User: My target is the sporulation initiation factor Spo0A C-terminal domain-containing protein from Fournierella sp.: MNIEREIFEELNRLGVPANLRGRDYIETAIELLMNVPGMGQQITRKLYPSVAKQYDTTPNRAERAIRHAVEVSWERGDPDTLRAYFGHTVRPTIKPTNSEYLCMVARRLAMRIDEGEG

My starting nanobody is: EVQLVESGGGLVQPGGSLRLSCVGSGRTFRLYILGWYRQAPGQEPEFLARINLGGDTKYADSVKGRFTISRDLAKSTVYLQMDYLKPEDTAVYYCNALFVAIDAEAWGQGTQVTVSS

Where is the site?

Expert: It spans the target's helical residues I3, E4, T28, E31, L32, N35, M39, S50, K53, Q54 and Y55, plus loop residues V36, K46 and D56. Every structure and outcome here is computed, with nothing measured in a lab.

User: Would N52S, in the binder's CDR2, make a stronger or weaker candidate?

Expert: The starting design has no reliable pose, so N52's contacts are unknown. The prediction is weaker. S52 yields no reliable pose either, leaving the drop unexplained.

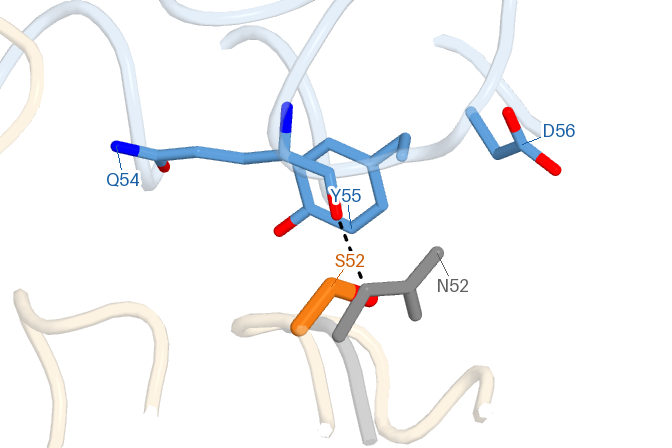
N52S near target Q54, Y55 and D56, with the old side chain gray, the new one orange and target residues blue. In every panel, a dashed line is a polar contact in that particular model; only those that persist from model to model count as bonds in the text.

User: Is D56N, at another CDR2 position with unknown contacts, an improvement?

Expert: Yes, a large predicted improvement, and this design becomes the parent for further substitutions. A definite pose emerges, with binder N56 against target D56. Removing a negative charge there may help, though that need not be the whole explanation.

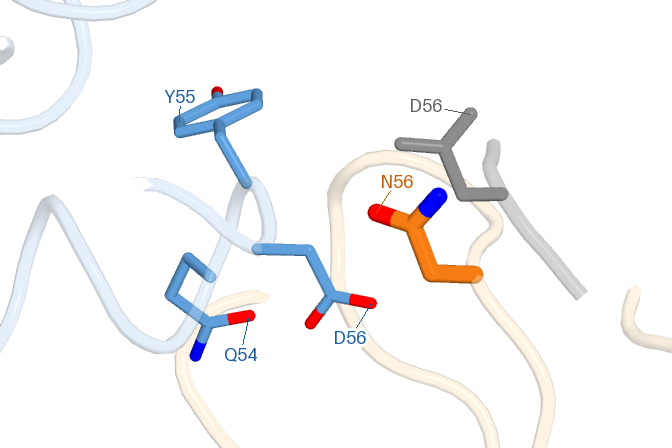
D56N near target Q54, Y55 and D56.

User: CDR2's L53 rests against target Q54 and Y55, with a backbone hydrogen bond to Q54. Does L53F hurt binding?

Expert: Yes, predicted binding suffers badly. The nanobody no longer docks convincingly, perhaps because the rigid ring cannot fit where leucine does.

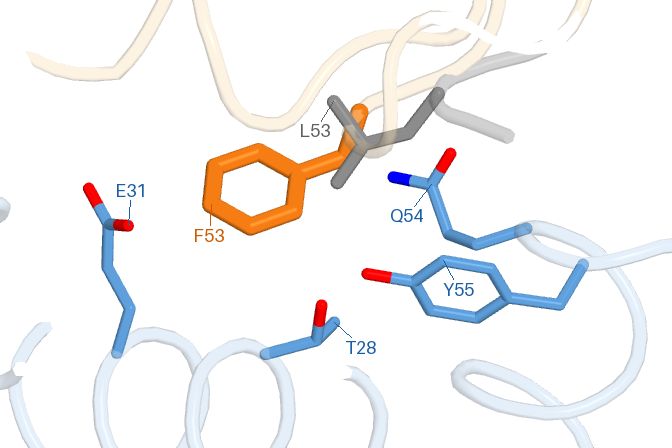
L53F near target T28, E31, Q54 and Y55.

User: CDR3's F99 touches target L32 and V36. Would F99Y be stronger or weaker?

Expert: Weaker, the prediction suggests. Y99 keeps L32 but loses V36, so the added hydroxyl may suit this hydrophobic patch poorly.

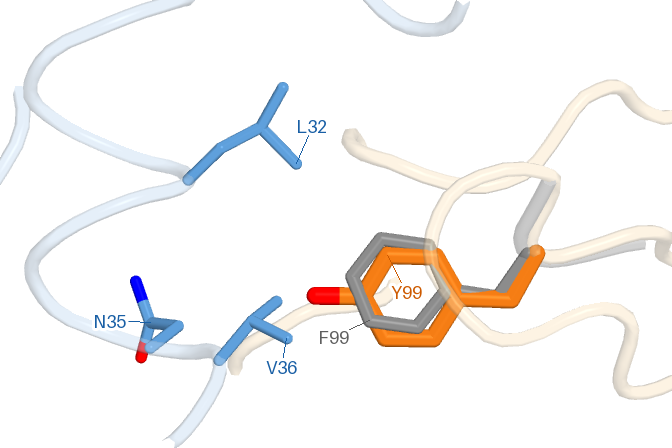
F99Y near target L32, N35 and V36.

User: Back at binder L53, against target Q54 and Y55, does L53Y improve on the parent?

Expert: No, it is a large predicted step backward, with no dependable pose. Both aromatic replacements fare badly, suggesting limited room beside the target helix.

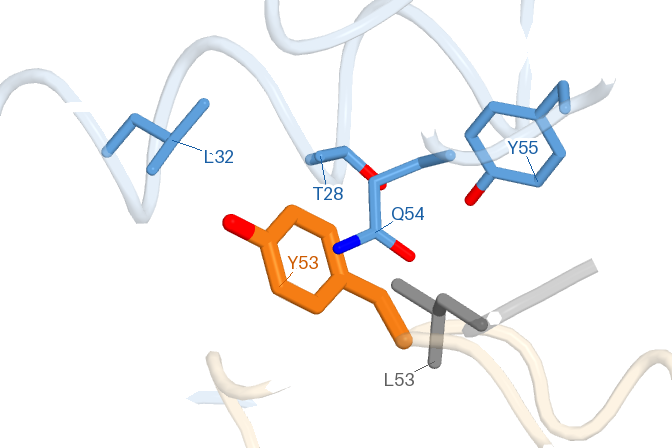
L53Y near target T28, L32, Q54 and Y55.

User: Before I order F99D, does replacing the ring that touches target L32 and V36 hurt?

Expert: Yes, modelled binding falls sharply and the pose becomes uncertain. Aspartate probably offers too little nonpolar surface, and its charge is costly to bury.

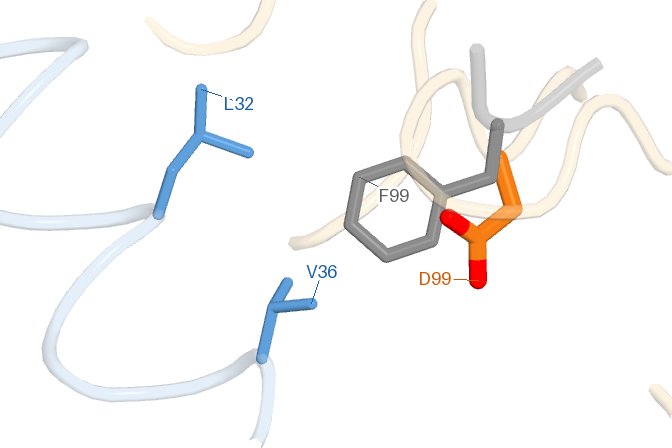
F99D near target L32 and V36.

User: CDR1's L31 contacts target E31 and L32, with a backbone hydrogen bond to Q54. Is L31F stronger or weaker?

Expert: Much weaker, as modelled. No clear binding mode remains, possibly because phenylalanine crowds the helix.

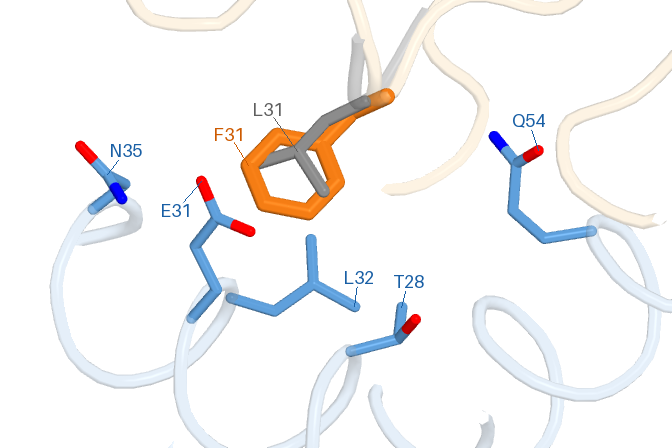
L31F near target T28, E31, L32, N35 and Q54.

User: CDR3's I102 leans on target V36. Is I102T an improvement?

Expert: Yes, a predicted improvement, so the parent now carries D56N and I102T. T102 itself makes no lasting target contact. Binder R30 gains packing against target E31 and a backbone hydrogen bond to Q54, while binder V100 gains one to target S50. Binder L31 loses its bond to Q54, and F99 loses target L32. The benefit seems indirect: a smaller, more polar side chain may let the loops settle differently.

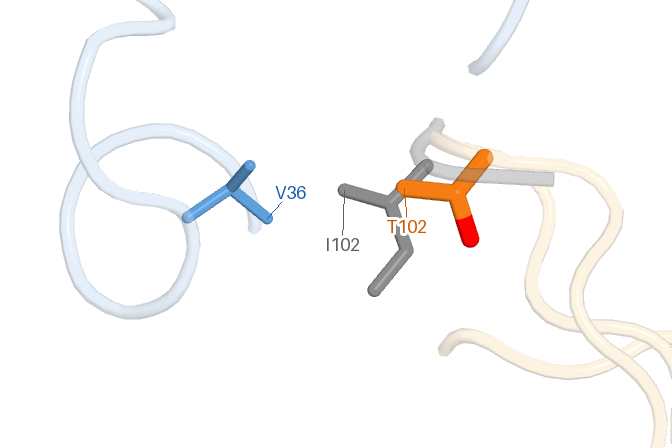
I102T near target V36.

User: CDR2's G54 shares a backbone-to-backbone hydrogen bond with target Q54. Does G54W hurt?

Expert: Yes, predicted binding suffers greatly, and no credible pose survives. Glycine probably permits a close backbone approach that tryptophan obstructs.

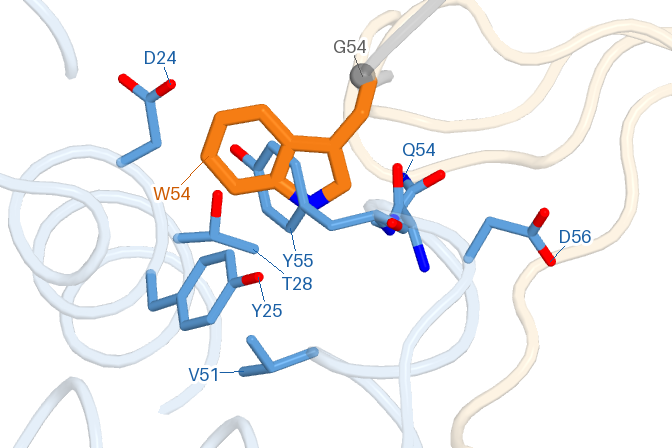
G54W laid onto the parent's pose, near target D24, Y25, T28, V51, Q54, Y55 and D56.

User: CDR1's R30 touches target E4 and E31, forms a salt bridge with E31 and has a backbone hydrogen bond to Q54. Would R30G be stronger or weaker?

Expert: It is predicted to be weaker. G30 keeps only the backbone bond, while binder T28 trades its contact with target N35 for a hydrogen bond to E4. That apparently cannot replace arginine's reach and charge at this acidic patch.

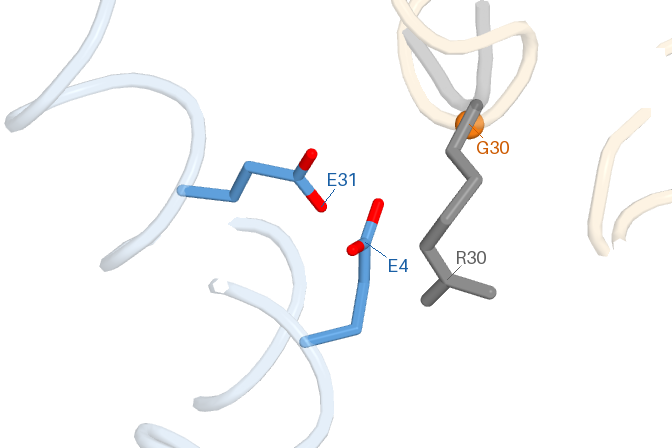
R30G near target E4 and E31.

User: Binder F99 now touches only target V36. Does F99S improve on the parent?

Expert: No, it is a major computed setback, leaving the placement unresolved. Serine is presumably too small and polar to cover the patch.

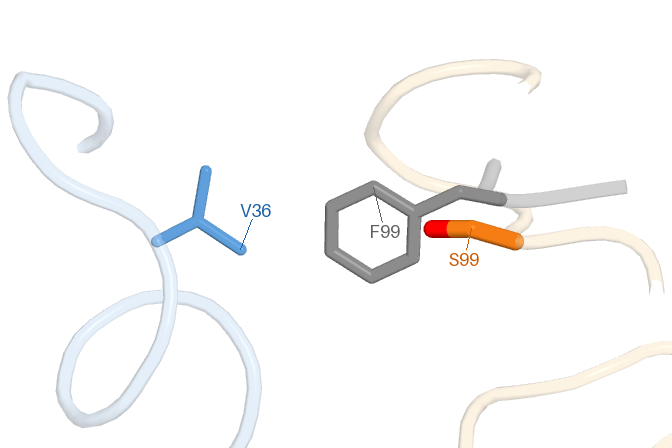
F99S near target V36.

User: Binder L31 now lies against target E31, L32 and N35. Does L31R hurt binding?

Expert: Yes, expected binding drops steeply, with no trustworthy pose. Although E31 offers an opposite charge, this spot seems to need compact nonpolar packing.

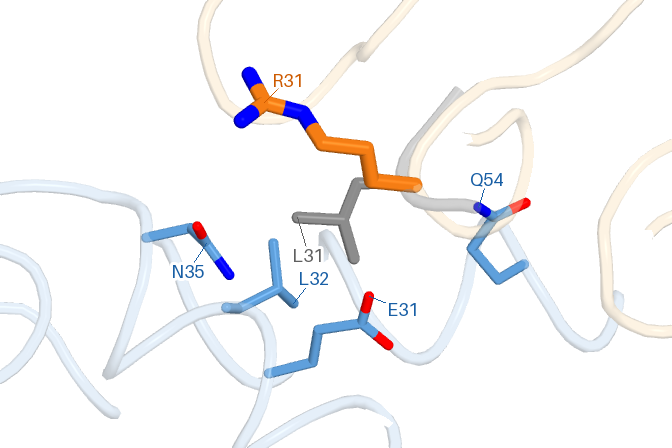
L31R laid onto the parent's pose, near target E31, L32, N35 and Q54.

User: Binder N56 touches target D56. Would reverting it with N56D be stronger or weaker?

Expert: Neither; the prediction is about equivalent, and the parent keeps N56. The restored aspartate still touches target D56 despite their like charges. Repulsion alone therefore cannot explain the earlier gain from D56N. Perhaps I102T makes this position less critical.

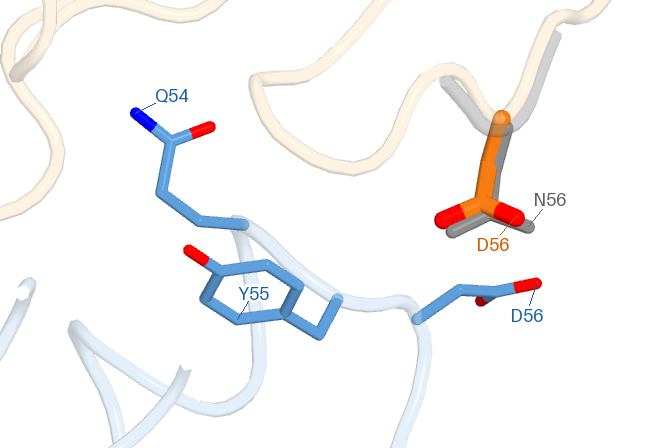
N56D near target Q54, Y55 and D56.

User: CDR1's Y32 makes a backbone hydrogen bond to target Q54. Is Y32W an improvement?

Expert: No, it is a predicted step backward. W32 only grazes Q54. Binder R30 loses its E31 packing and Q54 bond, and V100 loses its S50 bond, while binder L31 regains target Q54 and F99 regains L32. The larger ring may undo the rearrangement that accompanies I102T.

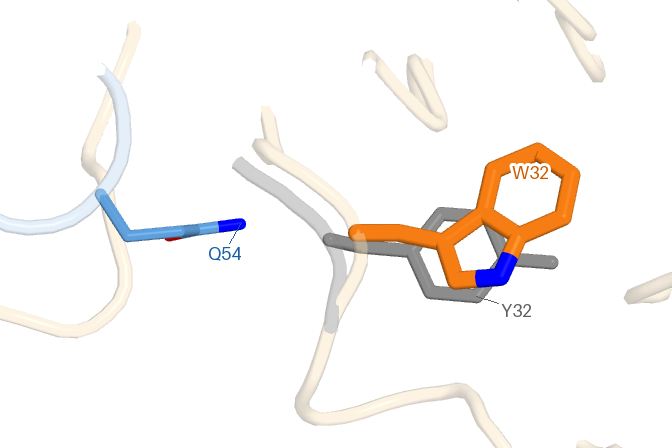
Y32W near target Q54.

User: CDR2's N52 hydrogen-bonds to the backbone of target K53 and Q54 and rests against Q54. Before I order N52D, does it hurt?

Expert: Yes, computed binding suffers severely, and docking becomes unreliable. Asparagine's amide can donate hydrogen bonds to backbone carbonyls, whereas charged aspartate cannot, which probably explains the loss.

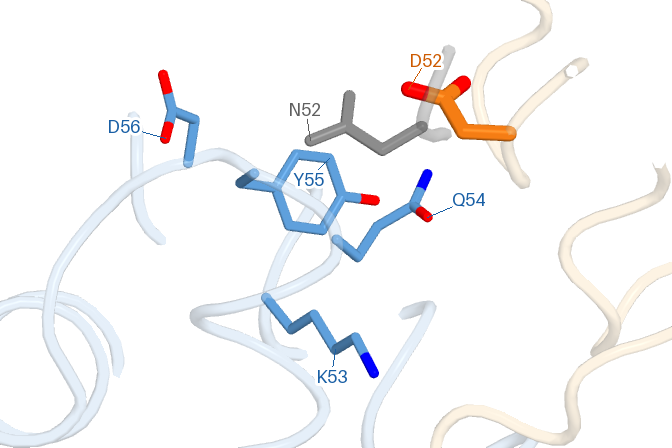
N52D near target K53, Q54, Y55 and D56.

User: Would L31I be stronger or weaker than the leucine against target E31, L32 and N35?

Expert: Far weaker in the prediction. Yet I31 touches the same three residues, while binder R30 gains a salt bridge with target E27 and binder T28 loses target N35. These contacts do not explain so large a drop, though isoleucine's branching near the backbone may fit poorly.

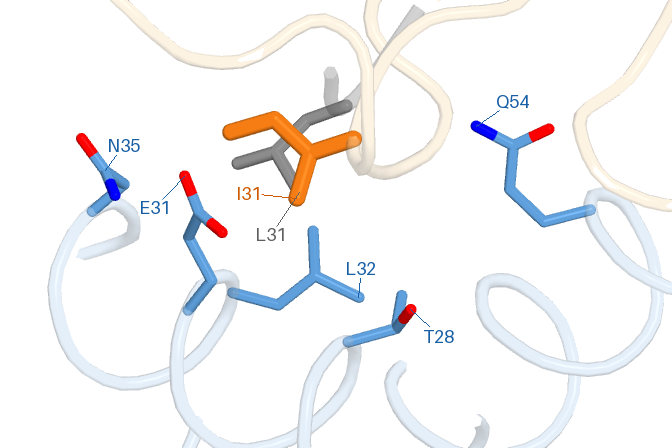
L31I near target T28, E31, L32, N35 and Q54.

User: Is R30H an improvement over the arginine that contacts target E4, E31 and Q54?

Expert: No, it is a modelled setback. H30 keeps E4 and the backbone bond to Q54 but loses E31, salt bridge included. Histidine is shorter and mostly uncharged, so it probably cannot do arginine's job.

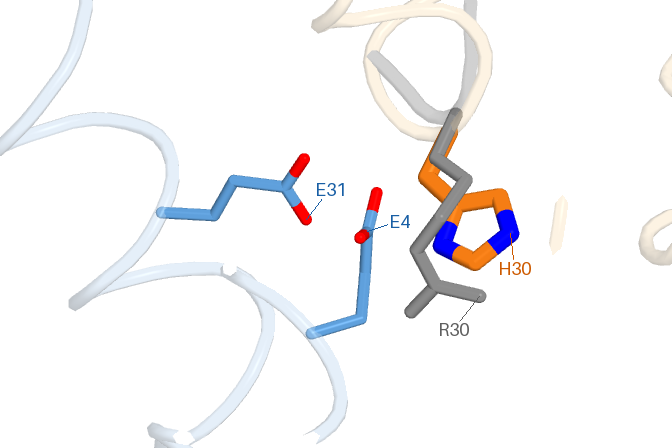
R30H near target E4 and E31.

User: Which design comes out best overall?

Expert: The one carrying D56N and I102T, which has a confidently modelled interface and is predicted to be far better than the start: EVQLVESGGGLVQPGGSLRLSCVGSGRTFRLYILGWYRQAPGQEPEFLARINLGGNTKYADSVKGRFTISRDLAKSTVYLQMDYLKPEDTAVYYCNALFVATDAEAWGQGTQVTVSS

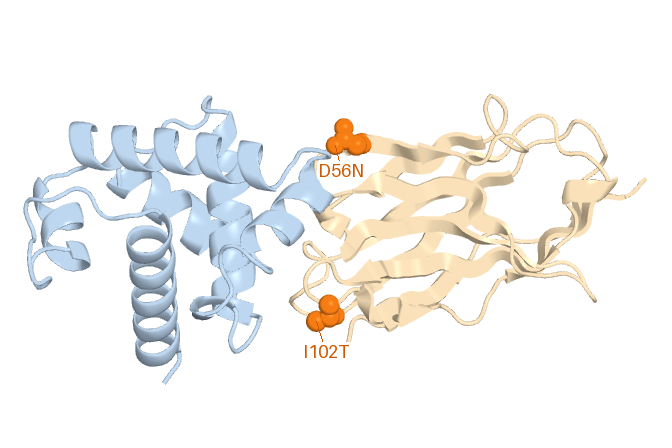
The final complex, with the target pale blue, the binder pale orange and the substituted side chains N56 and T102 as orange spheres.

User: What does this target want from a binder?

Expert: The predictions favor a hydrogen-bond network centered on target Q54, involving the backbones of binder R30, Y32, L53 and G54 and the amide of N52. Around it, they favor a long positive side chain at binder position 30, leucines at 31 and 53, tyrosine over tryptophan at 32, glycine at 54 and phenylalanine at 99, against target V36. Threonine beats isoleucine at 102, and with it present, asparagine and aspartate fare alike at 56.

Binder V100 adds backbone bonds to target S50 and K53, and D103 forms a salt bridge with K53. Binder T28, I33 and A101 touch target N35, K53 and V36, respectively. Preferences at these five positions remain untested.

The predictions argue against aromatic bulk at 31, 53 and 54, charge at 31 or 52, polar groups at 99, and losing the salt bridge at 30. Even conservative substitutions such as L31I and N52D carry large predicted costs.